# A nanobody against a putative translation initiation inhibitor from Leucobacter

Let's begin with a glycine. It sits just past the end of a helix in our target, a putative translation initiation inhibitor from Leucobacter, and with no side chain to shield it, its backbone lies open to a partner. The structures and outcomes I'll describe were all computed, and none was measured.

Here is the target: MTASRIHRYPVDTGAALSAEFTVLDGTAYFTVIPSAPGGGLSDGGILAQSEAVFDNLERKLAKIGAELASIAQMTIYLVDIGETRAAFNEVYARRMPQGRMPIRCAVGVAALARPDMLVEVSAVAEVPDTEG

And here is the starting nanobody: QVQLVESGGGSVQAGGSLRLSCAASGSNFIIRLMGWYRQAPGKQRELVAAINSAGRLFYADFVKGRFTISRDNAKNTVYLQMNSLKPEDTAVYYCKAAITYLSDPYRLYAYWGQGTQVTVSS

Backbone model:
Amino acid sequence: MTASRIHRYPVDTGAALSAEFTVLDGTAYFTVIPSAPGGGLSDGGILAQSEAVFDNLERKLAKIGAELASIAQMTIYLVDIGETRAAFNEVYARRMPQGRMPIRCAVGVAALARPDMLVEVSAVAEVPDTEG
Amino acid sequence: QVQLVESGGGSVQAGGSLRLSCAASGSNFIIRLMGWYRQAPGKQRELVAAINSAGRLFYADFVKGRFTISRDNAKNTVYLQMNSLKPEDTAVYYCKAAITYLSDPYRLYAYWGQGTQVTVSS
């Protein structure tokens, strides 16, 4: 008899529609939105939201003992991509580790889950677990 | 090979304080992330606090300002000052370091301490 190999955080999501992140075979899966530390979305348009996305990526990665370079794949959803992509990329280039970039895909979408949300990121990351 | 040496665990009454220490030994490496994770019996291991190579601090929501992580870069050591301890903080606390060796800058290695018991009684 075999238990599920998916580790969820939290273990029981209760009434929530999503886990904070999941881990399967040393690979973590999660999304981030540009939430501010006090709640709500980060104020200040695409530049502020992009900074918040990277802050939130780092926060989730720290929970699995990882860093931005641990991200293997990043999917970037942008509202009004023709107007938002350049600003997002400016923040991305500064925040992401030069020489250790993930594969990535940036996609324009008509809307995200909140009316003022301009960016959301889906990430697949390696959980660093070396047994010596 | 990097080894982590933990100290500072023990038993205290609720409201008390403990200070944990973890030193990374070895040479020719960069610490990318170092910090503390805890596990209570029957629970998942969870982040308590960590600090990355840029000096950014990460705390779990349950910490709520009660714990402070700090680092002495000269000694490759992190400290966790735990104040206002609650019985819910009772767990084994593990130091973890995520490391890049200078000879292999593209691979991230993770090392765990042996764990130190923290017990907070009512």

I number both chains sequentially, without antibody numbering. That glycine is the target's Gly65. Before it runs a charged helix carrying Asp55, Glu58, Arg59, Ala62 and Lys63, and nearby lie Glu67, Arg100 and the tail from Pro128 to Glu131.

The nanobody set CDR2 against the helix, CDR1 by the glycine's loop and CDR3 along the tail, with help from its framework. Every edit was to the nanobody, made on the best design so far, which I'll call the working design.

## Phe58 to His and Tyr109 to Phe

Phe58, in CDR2, lay against the target's Glu58, Arg59 and Ala62, while Tyr109, in CDR3, grazed Thr130. Changed to His and Phe, they gave a design that came out behind in the prediction.

His58 kept the same neighbours, but Phe109 had no lasting contact, and the binder's Leu108 left the target's Glu67. A smaller, more polar ring may cover the helix less well, though the lost hydroxyl at 109 could also matter.

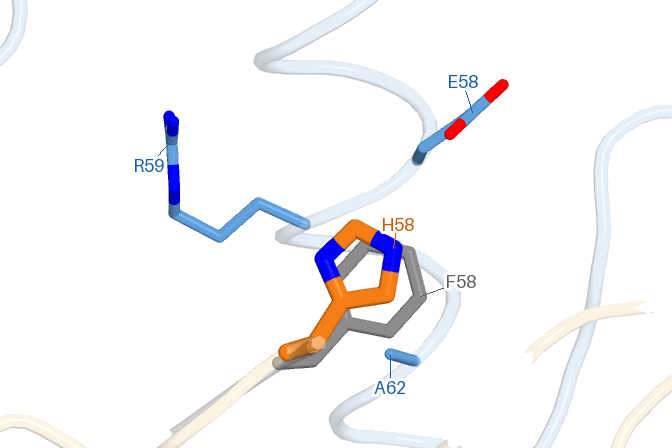
Phe58 to His beside the target's Glu58, Arg59 and Ala62, with the old side chain gray, the new one orange and the target's residues blue. Dashes in these pictures mark polar contacts in a single prediction; the text follows the consensus of the predictions, so the two can differ.

## Leu33 to Asp and Arg56 to Asn

Leu33, in CDR1, rested on the target's Gly65, and Arg56, in CDR2, formed salt bridges with Asp55 and Glu58. With Asp and Asn in their places, the design came out far behind in the prediction.

It had no reliable binding pose. Asn cannot form those salt bridges and Asp is costly to bury, so either edit could be responsible.

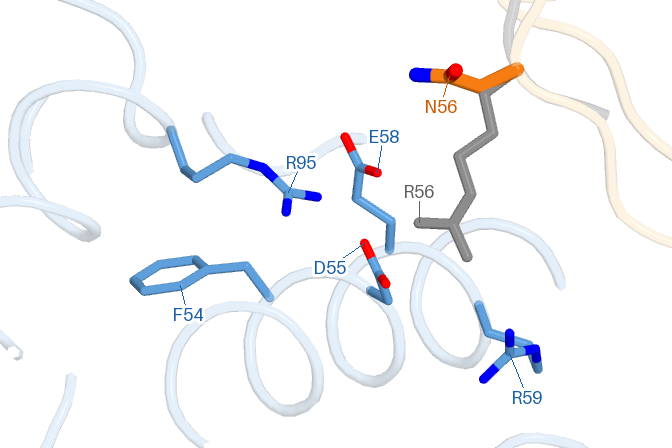
Arg56 to Asn, overlaid on the earlier pose, near the target's Asp55, Glu58, Arg59 and Arg95.

## Pro105 to Glu and Tyr111 to His

Over in CDR3, Pro105, which brushed the target's Arg100, became Glu, and Tyr111, which had no regular partner, became His. The prediction put this design far behind.

The complex could not be placed with confidence. Such sparse contacts don't explain that, although proline may have been holding the loop in shape.

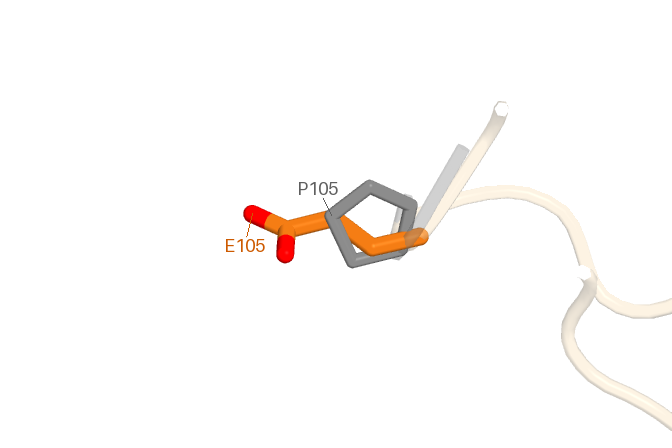
Pro105 to Glu, overlaid on the earlier pose, with no target residue close enough to draw.

## Leu33 to Ile and Leu57 to Glu

Next, Leu33, on the target's Gly65, became Ile, and Leu57, a CDR2 residue without a stable contact, became Glu. This pair came out ahead in the prediction, and both edits entered the working design.

Ile33 packed against Ala62 and Ala66, while Glu57 still had no partner. The branched side chain may fit the helix end better, but replacing a seemingly exposed leucine could have helped too.

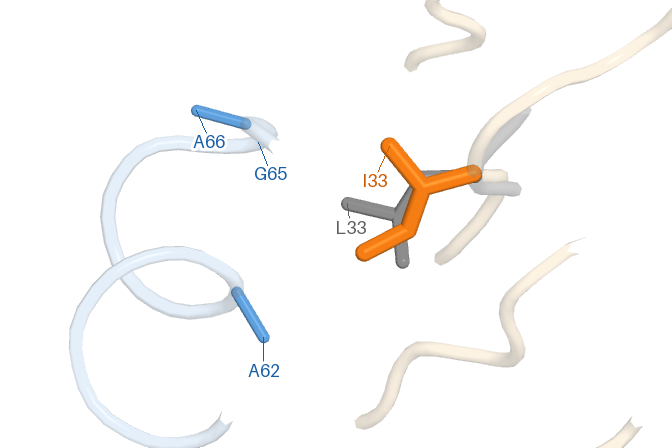
Leu33 to Ile among the target's Ala62, Gly65 and Ala66.

## Pro105 to Ile and Tyr109 to Ile

Pro105 still skimmed the target's Arg100, and Tyr109 now leaned on Glu131. Turning both into Ile left the design far behind in the prediction.

No convincing pose emerged. Losing the proline may again have disturbed CDR3, and Ile109 would offer nothing polar to the acidic tail.

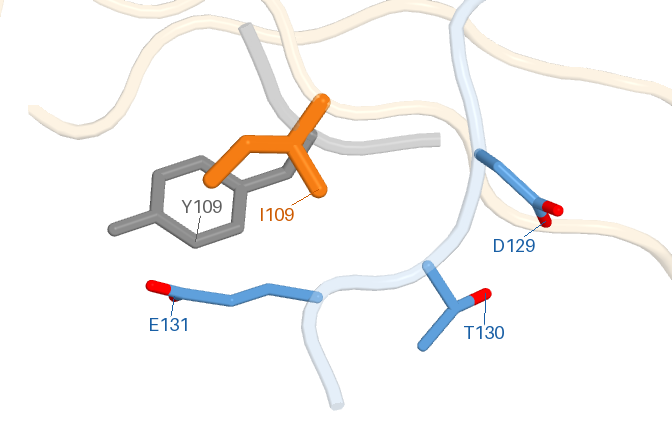
Tyr109 to Ile, overlaid on the earlier pose, by the target's Asp129, Thr130 and Glu131.

## Arg56 to Lys and Leu108 to Trp

Arg56, paired with the target's Asp55 and Glu58, became Lys, and Leu108, lying on Pro128, became Trp. In the prediction, the design came out far behind.

Its placement on the target was uncertain. Since Lys preserves the charge, I suspect the tryptophan, which may be too bulky beside Pro128.

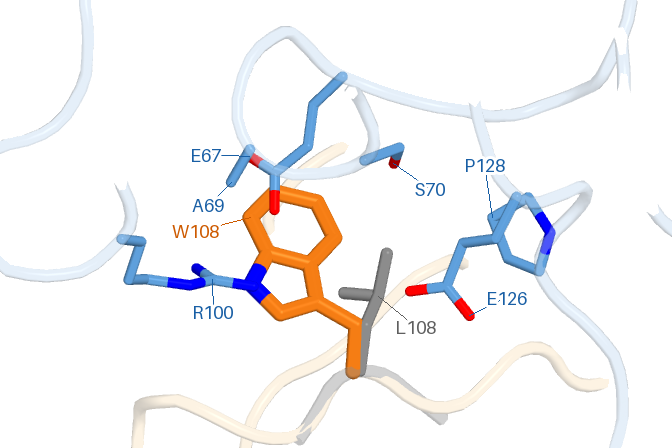
Leu108 to Trp, overlaid on the earlier pose, near the target's Glu67, Arg100 and Pro128.

## Arg32 to Leu and Phe58 to Asp

Arg32, in CDR1, held a salt bridge to the target's Glu67, and Phe58 covered the helix. They became Leu and Asp, and the result landed far behind in the prediction.

There was no dependable pose. Leu gives up the charge pair, while Asp trades a ring for a negative charge beside the target's Glu58. Either might be enough.

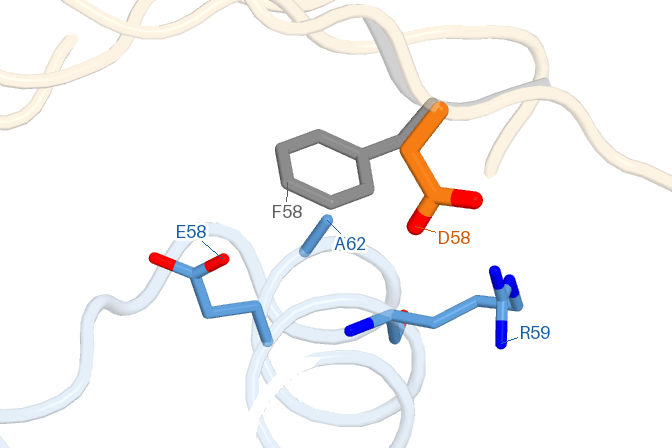
Phe58 to Asp, overlaid on the earlier pose, facing the target's Glu58, Arg59 and Ala62.

## Arg56 to His and Lys96 to Val

Here Arg56, the partner of Asp55 and Glu58, became His. Lys96 in CDR3, which hydrogen-bonded to the backbone of the target's Ile64 and touched Gly65, became Val. This design came out far behind in the prediction.

No pose could be trusted. Histidine is shorter and mostly neutral, and a valine side chain cannot hydrogen-bond, so both anchors were probably compromised.

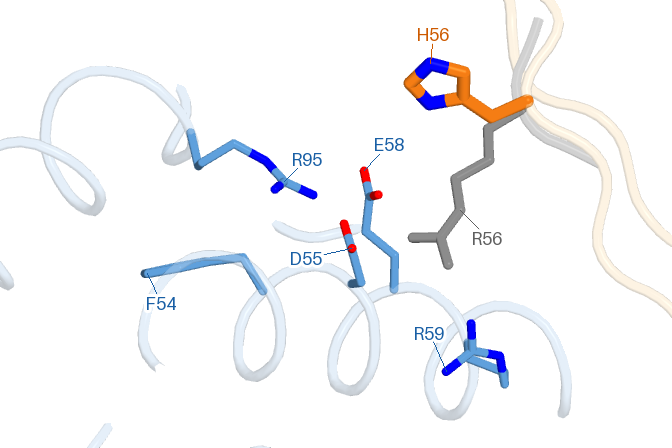
Arg56 to His, overlaid on the earlier pose, near the target's Asp55, Glu58, Arg59 and Arg95.

## Ala98 to Ile and Thr100 to Glu

In CDR3, Ala98 lightly touched the target's Gly65 and Pro128, and Thr100 just reached Arg100. With Ile and Glu there, the prediction placed the design far behind.

The nanobody found no settled position. Glu might have paired with Arg100, and the old contacts say little, though crowding by Ile is possible.

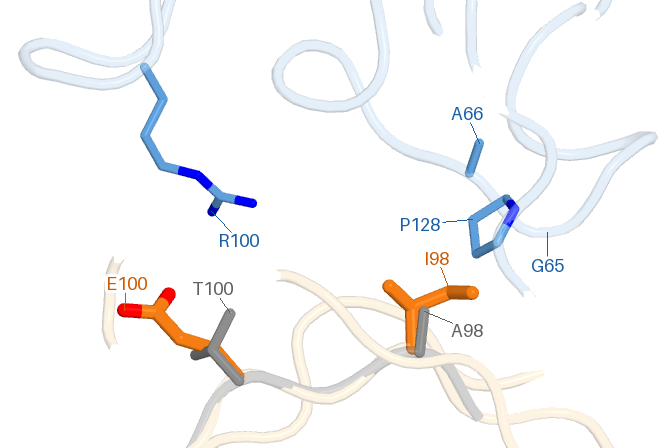
Ala98 to Ile and Thr100 to Glu, overlaid on the earlier pose, near the target's Gly65, Ala66, Arg100 and Pro128.

## Arg56 to Lys and Tyr109 to Lys

Arg56 bridged to the target's Asp55 and Glu58 but also sat near the positive Arg59 and Arg95, and Tyr109 rested on Glu131. Both became Lys. The design came out ahead in the prediction and became the working design.

Lys56 kept the salt bridges and stood clear of Arg59, while Lys109 formed a salt bridge with Glu131. The binder's Leu108 gained a backbone hydrogen bond to Asp129, and Tyr37 one to Lys63, though Ile33 and Ala110 lost some packing. A positive charge plausibly suits this acidic tail. And with Lys56 tolerated here, the earlier Trp108 looks more suspect.

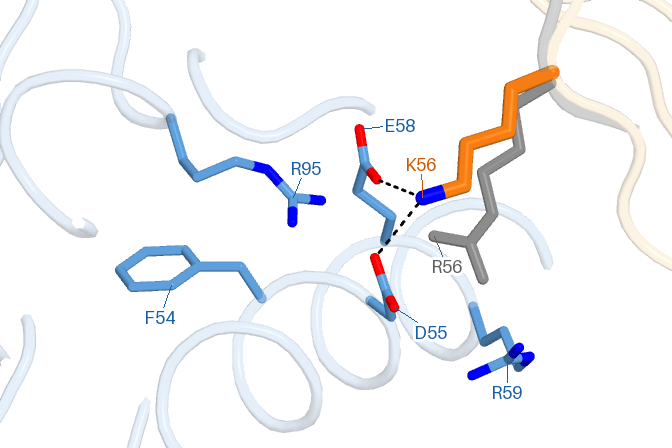
Arg56 to Lys near the target's Asp55, Glu58, Arg59 and Arg95.

## Arg32 to Ser and Leu108 to Arg

Arg32, still paired with the target's Glu67, became Ser. Leu108, against Pro128 and backbone-bonded to Asp129, became Arg. Together they fell far behind in the prediction.

The pose was unreliable. Ser cannot replace the salt bridge, and despite the nearby acids, position 108 may need a compact nonpolar side chain.

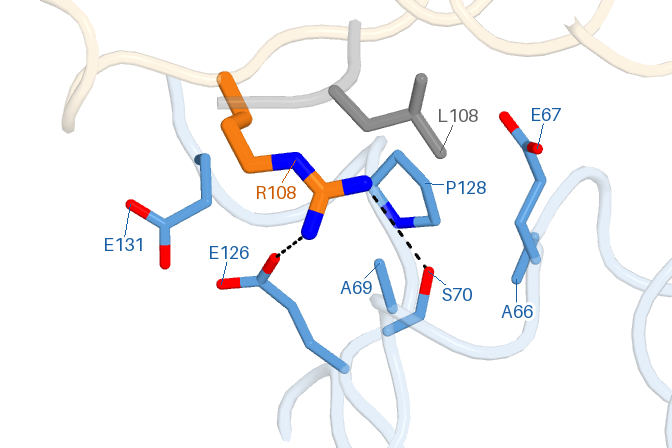
Leu108 to Arg near the target's Glu67, Pro128 and Glu131.

## Ala98 to Val and Lys109 to Tyr

Ala98, just brushing the target's Gly65, became Val, and Lys109, paired with Glu131, returned to Tyr. This one came out behind in the prediction.

Val98 reached Pro128, but Tyr109 only grazed Thr130. The pose shifted, and the binder's Tyr37 lost its hold on Lys63. The missing salt bridge is a likely cause, although the larger valine may have nudged the nanobody.

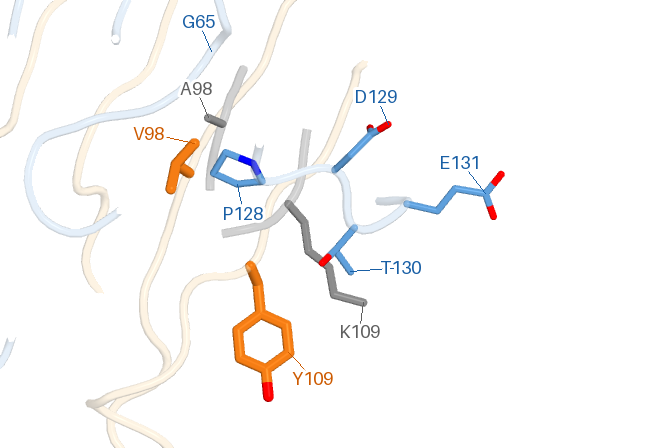
Lys109 to Tyr and Ala98 to Val, with the target's Gly65 and Pro128 through Glu131.

## Ala54 to Gly and Lys56 to Arg

In CDR2, Ala54 had no persistent contact, and Lys56 paired with the target's Asp55 and Glu58. They became Gly and Arg. The prediction came out about level, so the working design stayed.

Gly54 found no partner. Arg56 kept the salt bridges and regained its packing and its hydrogen bond to Asp55's backbone, but again approached Arg59. Either positive residue seems to serve, which suggests that Lys109 supplied the earlier gain.

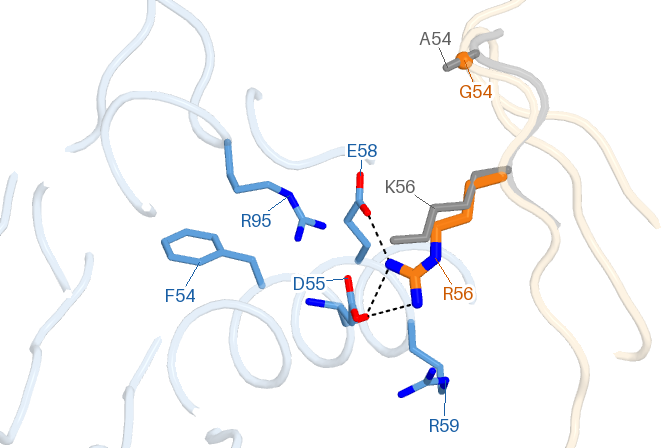
Lys56 to Arg and Ala54 to Gly near the target's Asp55, Glu58, Arg59 and Arg95.

## Asn52 to Lys and Phe58 to Ser

Asn52, in CDR2 at the edge of the target's Glu58, became Lys, and Phe58, spread over the helix, became Ser. The design came out far behind in the prediction.

No credible pose remained. Serine probably leaves the helix uncovered, and any attraction between Lys52 and Glu58 did not rescue the design.

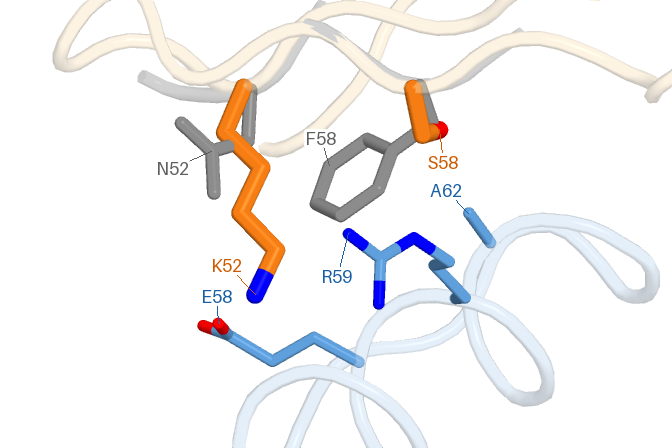
Phe58 to Ser and Asn52 to Lys, overlaid on the earlier pose, by the target's Glu58, Arg59 and Ala62.

## Phe58 to His and Tyr111 to Phe

Phe58, on the target's Glu58, Arg59 and Ala62, became His, while Tyr111, now against Glu131, became Phe. The prediction left this pair far behind.

The binding pose was in doubt. His58 had kept a pose in an earlier design, so Tyr111's hydroxyl may matter, though the backgrounds differed.

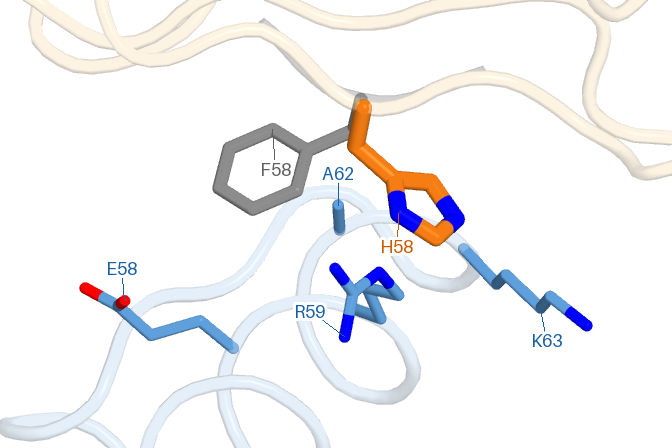
Phe58 to His, overlaid on the earlier pose, beside the target's Glu58, Arg59, Ala62 and Lys63.

## What this target wants from a binder

The best design carried Leu33 to Ile, Arg56 to Lys, Leu57 to Glu and Tyr109 to Lys. It came out far ahead of the start in the prediction, with a moderately confident interface.

Here is its sequence: QVQLVESGGGSVQAGGSLRLSCAASGSNFIIRIMGWYRQAPGKQRELVAAINSAGKEFYADFVKGRFTISRDNAKNTVYLQMNSLKPEDTAVYYCKAAITYLSDPYRLKAYWGQGTQVTVSS

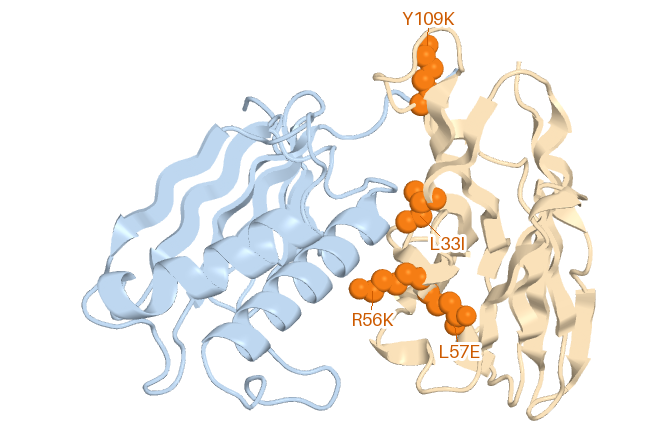
The final complex, with the target pale blue, the binder pale orange and the side chains that differ from the start as orange spheres.

Edits came in pairs, so lessons about single positions are inferences. The predictions favor positive side chains facing the target's acids: Lys or Arg at binder position 56 for Asp55 and Glu58, Arg32 for Glu67, and Lys109 for Glu131. The unedited Arg107 also paired with Asp129.

Between those charges, they favor nonpolar cover, with Phe58 on the helix, Ile33 by Ala62 and Gly65, and Leu108 on Pro128. The binder's Tyr37 and Lys96 hydrogen-bonded to the backbone around the helix end, Gln44 to that of Arg8 and Val11, and Leu108 and Ala110 to that of the tail.

As for what to avoid, the predictions went against designs that removed the charge at 32 or 56, put polar residues at 58, enlarged 98 or 108, or replaced Lys96, Pro105 or Tyr111. What they favor is a nanobody that meets the acids with positive charge and keeps a close fit around that glycine.